User: The target is a response regulator transcription factor from Aneurinibacillus migulanus.

Target sequence: MSMYFNFSQYTVKYRSKILSLYPKEFILLHFLYLHQGQSFSREQLLDHVWKMESPSARTVDDYIYRLRKKFEK

Starting nanobody, numbered sequentially along the chain: QVQLQESGGGVVGPGGSLRLACAFSGRTSGIILLAWFRQTPGEERDFVAAIYEKTGMASYGDFVEGRFTITRDNAKNTVNLQMNFLKPEDTADYYCAALLDLGADSVRYYWGQGTQVTVSS

This is the structural model for those sequences.
Amino acid sequence: MSMYFNFSQYTVKYRSKILSLYPKEFILLHFLYLHQGQSFSREQLLDHVWKMESPSARTVDDYIYRLRKKFEK
Amino acid sequence: QVQLQESGGGVVGPGGSLRLACAFSGRTSGIILLAWFRQTPGEERDFVAAIYEKTGMASYGDFVEGRFTITRDNAKNTVNLQMNFLKPEDTADYYCAALLDLGADSVRYYWGQGTQVTVSS
């Protein structure tokens, strides 16, 4: 099942639904989509999605949780 | 702000090759990744490839199918796209882009002006 990313609006089309994402959610999701089937640690995700040393690993967990909830609808 | 300038576009026959270059300058300290996108008239921009600043990892859009290679030249402050085995479907304006971390969990893509690639028989 494919996702279609709109980089102007930060929206994703999946299963005939269009989801609006916050910018960091969009970037995280796109990274994970491009690398389907690979596992990444929190540190690896911070390295590819955040430039700054992460303010907390909890931030990554929050973004992952929010993405999962949006896609379970 | 970051400044981006593309070059290397042109006309080539099917199966041919082109090498695009993007010079970047200005405020570069917040760059997460450098990328190439493409766009045909009336369509949204499609992701082509990215190279991540911190790790050097490269990512490619599905349609690339191993035909393109993104590289970064740190000495010249350029990001390049080697395009091989070009098809008519690859005809588009190709845009260099930089994704910058603006702080406070804010990020933004900055775009160059584009360079036209035309693949015609």
């Amino acid at each position: 099942m494919s996702m279609y990313f709109n980089f102007s609006q930060y929206t994703v089309k999946y299963r005939s639904k269009i989801l609006s994402l916050y910018p960091k959610e969009f970037i995280l999701l796109h990274f994970l989509y491009l690398h389907q089937g690979q596992s990444f640690s929190r540190e690896q995700l911070l390295d590819h999605v955040w430039k700054m040393e992460s303010p907390s690993a909890r931030t990554v967990d929050d973004y992952i949780y929010r993405l999962r909830k949006k896609f379970e609808k | 702000q970051v400044q981006l300038q593309e070059s290397g576009g042109g006309v080539v026959g099917p199966g041919g090759s082109l090498r695009l270059a993007c010079a970047f300058s200005g405020r570069t300290s917040g760059i997460i990744l450098l990328a190439w996108f493409r766009q045909t008239p009336g369509e949204e921009r499609d992701f082509v490839a990215a190279i991540y600043e911190k790790t050097g990892m490269a990512s490619y859009g599905d349609f690339v199918e191993g035909r393109f290679t993104i590289t970064r030249d740190n000495a010249k402050n350029t990001v390049n796209l080697q395009m091989n085995f070009l098809k008519p479907e690859d005809t588009a304006d190709y845009y260099c882009a930089a994704l910058l971390d603006l702080g406070a969990d804010s990020v933004r893509y900055y775009w160059g002006q584009g360079t036209q690639v035309t693949v015609s028989s």

Every structure and change in binding here is predicted, not measured.

The first design is Leu99→Ile in the binder's CDR3, where the leucine rests against the target's Ile27. Would the complex be more or less stable?

Advisor: Less stable, by prediction. The variant has no reliable pose, so its contacts are unknown. Isoleucine is just as hydrophobic but branches closer to the backbone, which suggests that shape matters here.

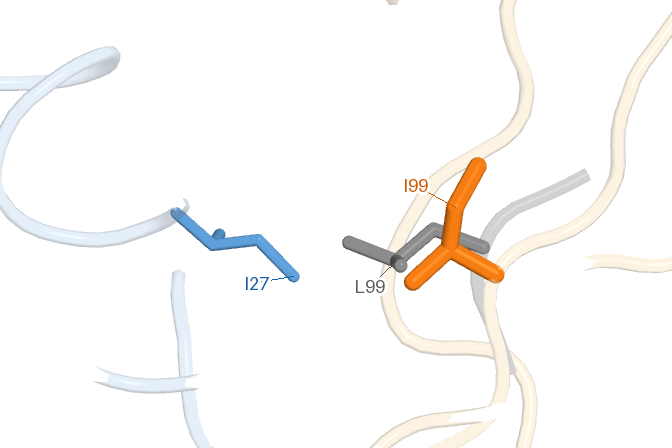
Leu99→Ile beside the target's Ile27, with the old side chain gray, the new one orange and the target blue. Dashes in these pictures mark polar contacts in a single prediction; some don't hold up in repeat predictions, and the text doesn't count them.

User: Does combining Ile32→Trp, Asp101→Tyr and Ser106→Thr gain or lose affinity? Ile32 lies against target Lys51, and Ser106 grazes target Lys24. Asp101 forms a salt bridge with that Lys24, touches Lys51 and hydrogen-bonds to its backbone.

Advisor: It loses predicted affinity, and its placement is uncertain. Two new aromatic side chains may crowd the area around target Lys51, but no single mutation can be blamed.

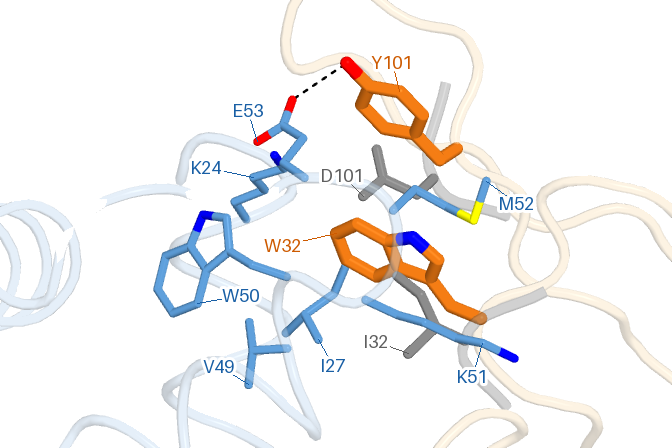
Ile32→Trp and Asp101→Tyr near the target's Lys24, Trp50 and Lys51.

User: What is the impact of Asp101→Ile alone, replacing that same partner of target Lys24 and Lys51?

Advisor: Computed binding strength decreases, with no dependable pose. Isoleucine's side chain cannot hydrogen-bond, so it probably suits this polar spot poorly.

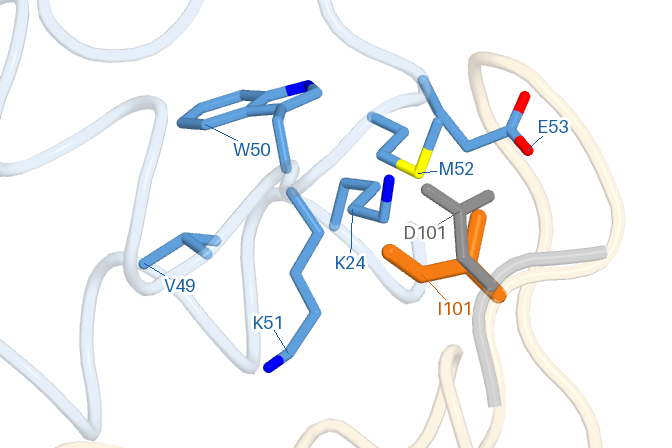
Asp101→Ile with the target's Lys24, Trp50 and Lys51.

User: Do Ser29→Tyr, Ser59→Arg and Ser106→Gly together improve binding, or are they a liability? Ser29 and Ser106 only brush target Lys51 and Lys24, respectively, while Ser59 touches target Leu34 and hydrogen-bonds to His35.

Advisor: They are a large predicted liability, so the starting nanobody remains the baseline. No trustworthy pose emerges. Added bulk at 29 or 59 or a looser CDR3 could each contribute.

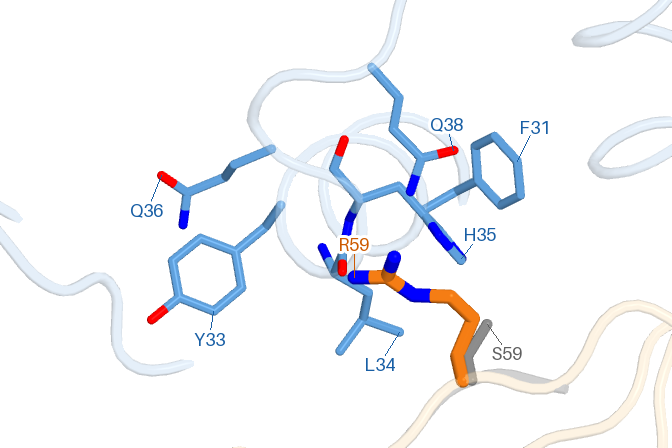
Ser59→Arg, laid onto the earlier pose, near the target's Leu34 and His35.

User: Rate Thr55→Val, Arg108→Tyr and Tyr109→Lys together as positive, negative or null for affinity. Thr55 touches and hydrogen-bonds to target His48, Arg108 skims target Tyr10, and Tyr109 lies against target Phe7 and Ile27.

Advisor: Negative, the prediction says, and the new contacts are unresolved. Valine removes a hydroxyl, and lysine puts a charge where a ring meets hydrophobic residues. Either might hurt, though the three mutations are not separated.

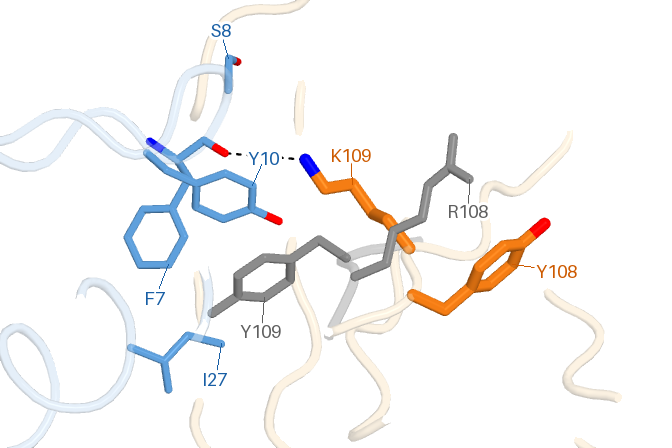
Tyr109→Lys and Arg108→Tyr near the target's Phe7, Tyr10 and Ile27.

User: Gain, loss or no change from Tyr52→Met? This CDR2 tyrosine sits against target Phe31 and His48.

Advisor: A large predicted loss, without a credible pose. A flexible methionine probably cannot replace a flat ring among the target's aromatic side chains.

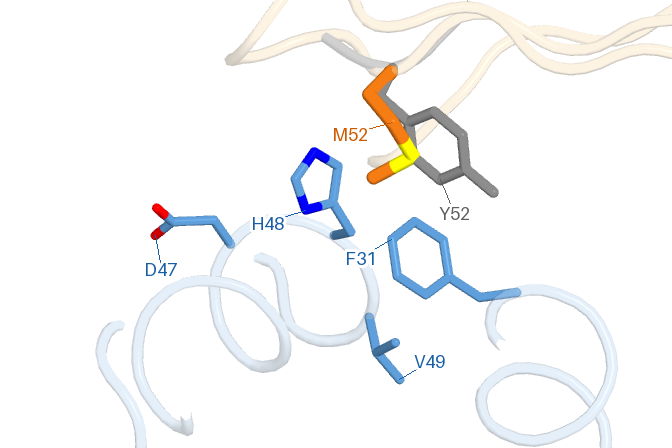
Tyr52→Met, laid onto the earlier pose, beside the target's Phe31 and His48.

User: If Ile32→Tyr goes into CDR1, where the isoleucine meets target Lys51, is the complex more or less stable?

Advisor: Far less stable in the model, and the binder cannot be placed reliably. Together with the earlier design containing Trp32, this suggests little room for a large ring.

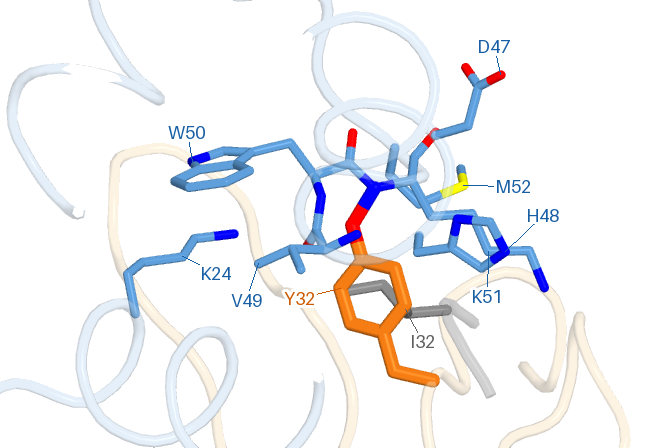
Ile32→Tyr near the target's Val49, Trp50 and Lys51.

User: Does Asp101→Ser lose or gain affinity relative to the baseline? The aspartate holds the salt bridge to target Lys24 and the contacts with Lys51.

Advisor: It gains predicted affinity and becomes the baseline. Ser101 hydrogen-bonds to target Lys24 and the backbone of Trp50, and nestles against Trp50 and Lys51. Given the isoleucine result, a small polar side chain seems to matter more than a charge.

The pose also shifts. Binder Tyr52 leaves target His48, meets His30, and hydrogen-bonds to His30 and the Phe31 backbone. Binder Phe47 loses contact with target His30 and Leu34. Some of the benefit may come from this rearrangement.

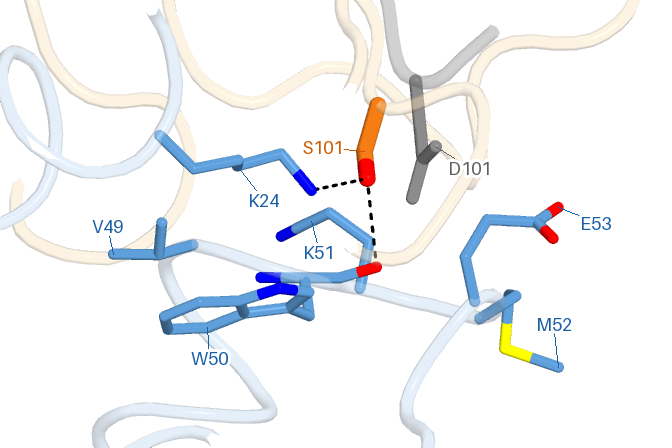
Asp101→Ser with the target's Lys24, Trp50 and Lys51.

User: Identify the impact of Ile31→Glu, Lys54→Tyr and Ser101→Pro on that baseline. Ile31's backbone hydrogen-bonds to target Lys51, Lys54 pairs with target Asp47 and touches His48, and Ser101 has the contacts just described.

Advisor: Predicted binding strength decreases sharply, leaving no clear pose. Tyrosine cannot keep the salt bridge, while proline lacks serine's hydroxyl and constrains the loop. Both are plausible causes, and the glutamate may contribute too.

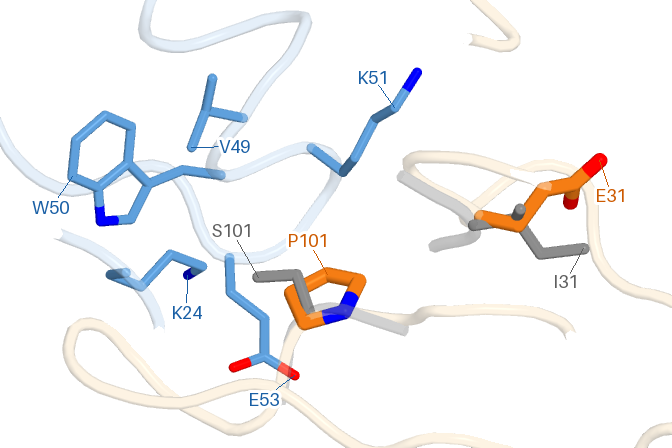
Ser101→Pro and Ile31→Glu near the target's Lys24, Trp50 and Lys51.

User: Is Thr55→Asp an improvement or a liability? In the baseline, Thr55 touches target Phe31 and His35 and hydrogen-bonds to the latter.

Advisor: It is expected to be a liability. The new contacts are uncertain, but placing a carboxylate against the target's phenylalanine may be costly, since charged groups prefer to stay hydrated.

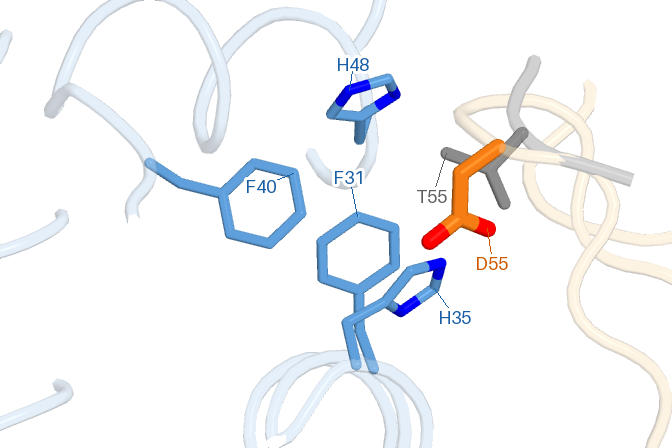
Thr55→Asp, laid onto the earlier pose, near the target's Phe31 and His35.

User: How does Ala58→Leu rate for affinity? The alanine only just reaches target Leu34.

Advisor: Most likely negative, as modelled. Leu58 merely grazes target His35, and the pose shifts. Binder Phe47 regains target His30 and Leu34, while binder Tyr52 returns to target His48, giving up His30 and its bond to the Phe31 backbone. This undoes the rearrangement seen with Ser101, suggesting those tyrosine contacts are valuable.

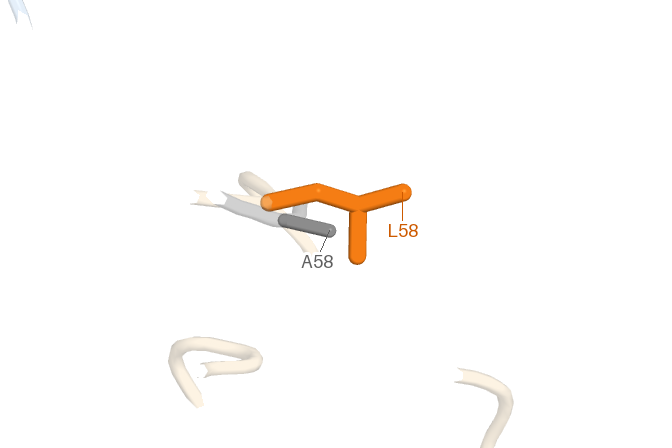
Ala58→Leu, with the old binder laid onto the new pose and no target residue close enough to draw.

User: Gain, loss or no change from Tyr52→Arg? The baseline tyrosine lies against target His30, Phe31 and Leu34, and hydrogen-bonds to His30 and the backbones of Ile27 and Phe31.

Advisor: A heavy computed loss, with no settled pose. Arginine can donate hydrogen bonds, but its charged, flexible chain probably fits this largely hydrophobic patch poorly.

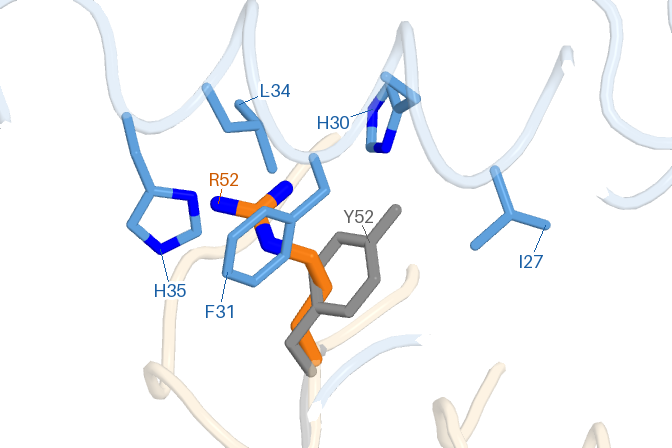
Tyr52→Arg, laid onto the earlier pose, among the target's His30, Phe31 and Leu34.

User: With Tyr52→Gly at that same site, would the complex be more or less stable?

Advisor: Much less stable, by prediction, and again hard to place. Glycine removes the side chain altogether. Three very different replacements all fare badly, pointing to a need for the ring, its hydroxyl or both.

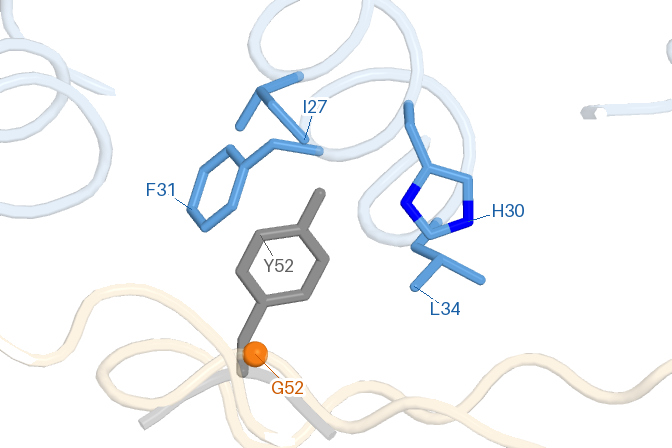
Tyr52→Gly, laid onto the earlier pose, with the target's Ile27, His30, Phe31 and Leu34.

User: Does Ala58→Thr gain or lose affinity, given the alanine's faint contact with target Leu34?

Advisor: It loses modelled affinity. There is no reliable pose, so contacts do not explain the result. Since leucine also loses, this position may favor a small residue.

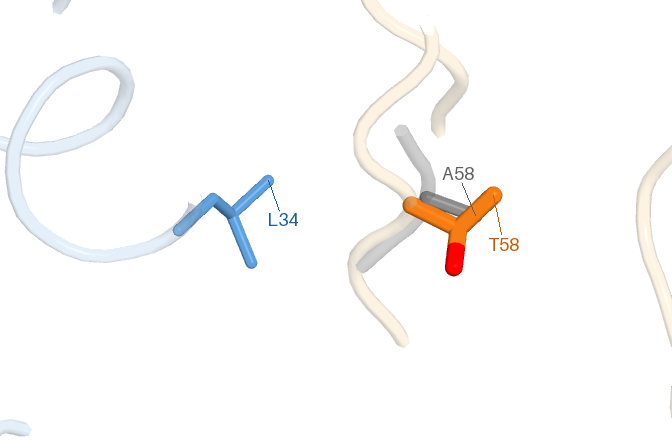
Ala58→Thr, laid onto the earlier pose, beside the target's Leu34.

User: What does Ser59→Tyr do to binding strength? The serine now hydrogen-bonds to target His30 and touches Leu34.

Advisor: Predicted strength falls steeply, and the binder's position is unclear. A rigid, bulky ring may not fit against this target helix.

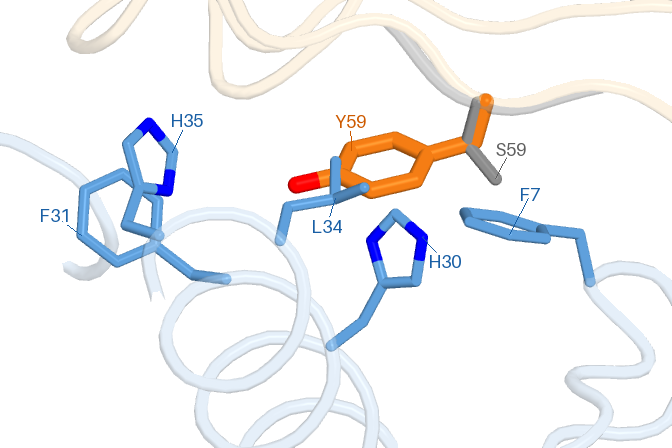
Ser59→Tyr, laid onto the earlier pose, near the target's Phe7, His30 and Leu34.

User: Do Ser29→Gln, Ser59→Gln and Ala104→Ile improve binding, or are they a liability? Ser29 brushes target Lys51 and Met52, and Ser59 contacts target His30 and Leu34. Ala104 touches target Pro55, and its backbone hydrogen-bonds to target Trp50 and Tyr63.

Advisor: They improve predicted binding, and all three join Ser101 in the baseline. Gln29 rests on target Met52. Gln59 keeps the hydrogen bond to target His30 and lies against Phe7 and His30 instead of Leu34. Ile104 retains the alanine's contacts. Glutamine may offer reach without tyrosine's rigidity or arginine's charge, but no one mutation can take the credit.

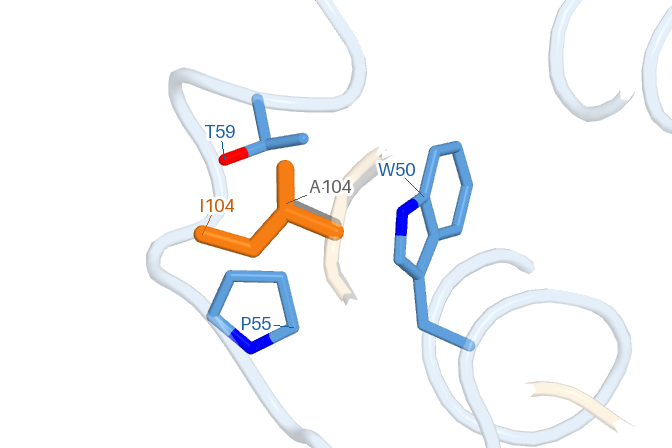
Ala104→Ile near the target's Trp50, Pro55 and Thr59.

User: Rate Gly30→Ser as positive, negative or null. This CDR1 glycine makes only glancing contact with target Lys51.

Advisor: Positive, according to the prediction, so it is kept. Ser30 just skims target Lys51 and Met52, which hardly explains the gain. Replacing glycine might steady the loop.

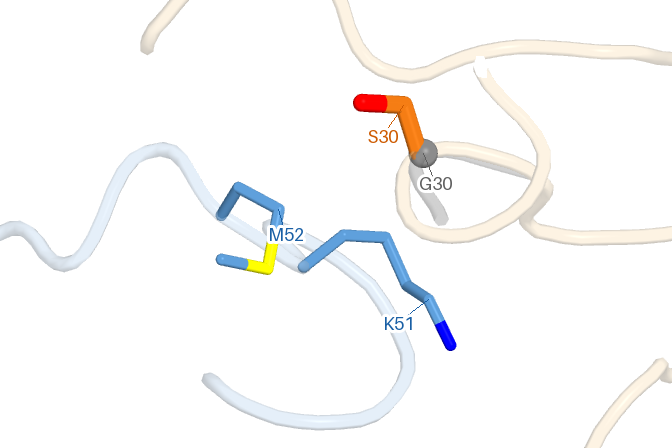
Gly30→Ser beside the target's Lys51 and Met52.

User: Which design comes out best overall?

Advisor: The one carrying Ser29→Gln, Gly30→Ser, Ser59→Gln, Asp101→Ser and Ala104→Ile. It is predicted to bind far better than the starting nanobody, with moderate confidence in its modelled interface.

Final sequence: QVQLQESGGGVVGPGGSLRLACAFSGRTQSIILLAWFRQTPGEERDFVAAIYEKTGMAQYGDFVEGRFTITRDNAKNTVNLQMNFLKPEDTADYYCAALLSLGIDSVRYYWGQGTQVTVSS

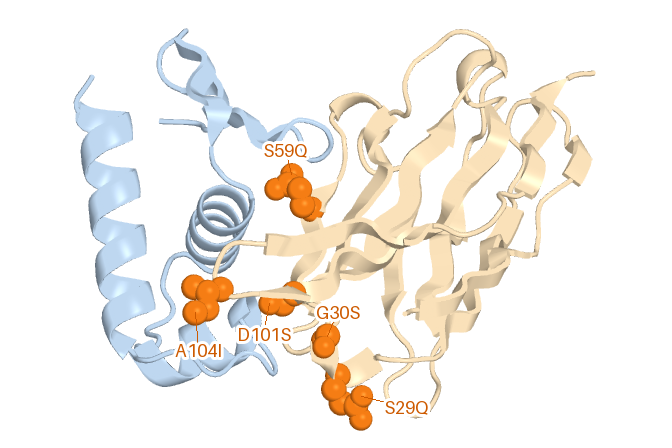
The whole final complex, with the target pale blue, the binder pale orange and the side chains that differ from the start as orange spheres.

User: What does this target want from a binder?

Advisor: The predictions favor keeping binder Tyr52 against the target helix bearing His30, Phe31 and Leu34, where it supplies both a ring and hydrogen bonds. Nearby in CDR2, they prefer threonine to aspartate at 55 and a small alanine at 58. Binder Lys54 keeps a salt bridge with target Asp47, although it is never changed alone.

In CDR3, they favor Leu99 against target Ile27 and a small hydrogen-bonding side chain at 101, facing target Lys24 and the Trp50 backbone. In CDR1, they favor aliphatic Ile32 against target Val49 and Lys51, and serine over glycine at binder position 30. The binder's Gln29, Gln59 and Ile104 are supported only as a set.

The predictions argue against replacing binder Tyr52, putting large rings at 32 or 59, enlarging 58, or using isoleucine at 99 or 101.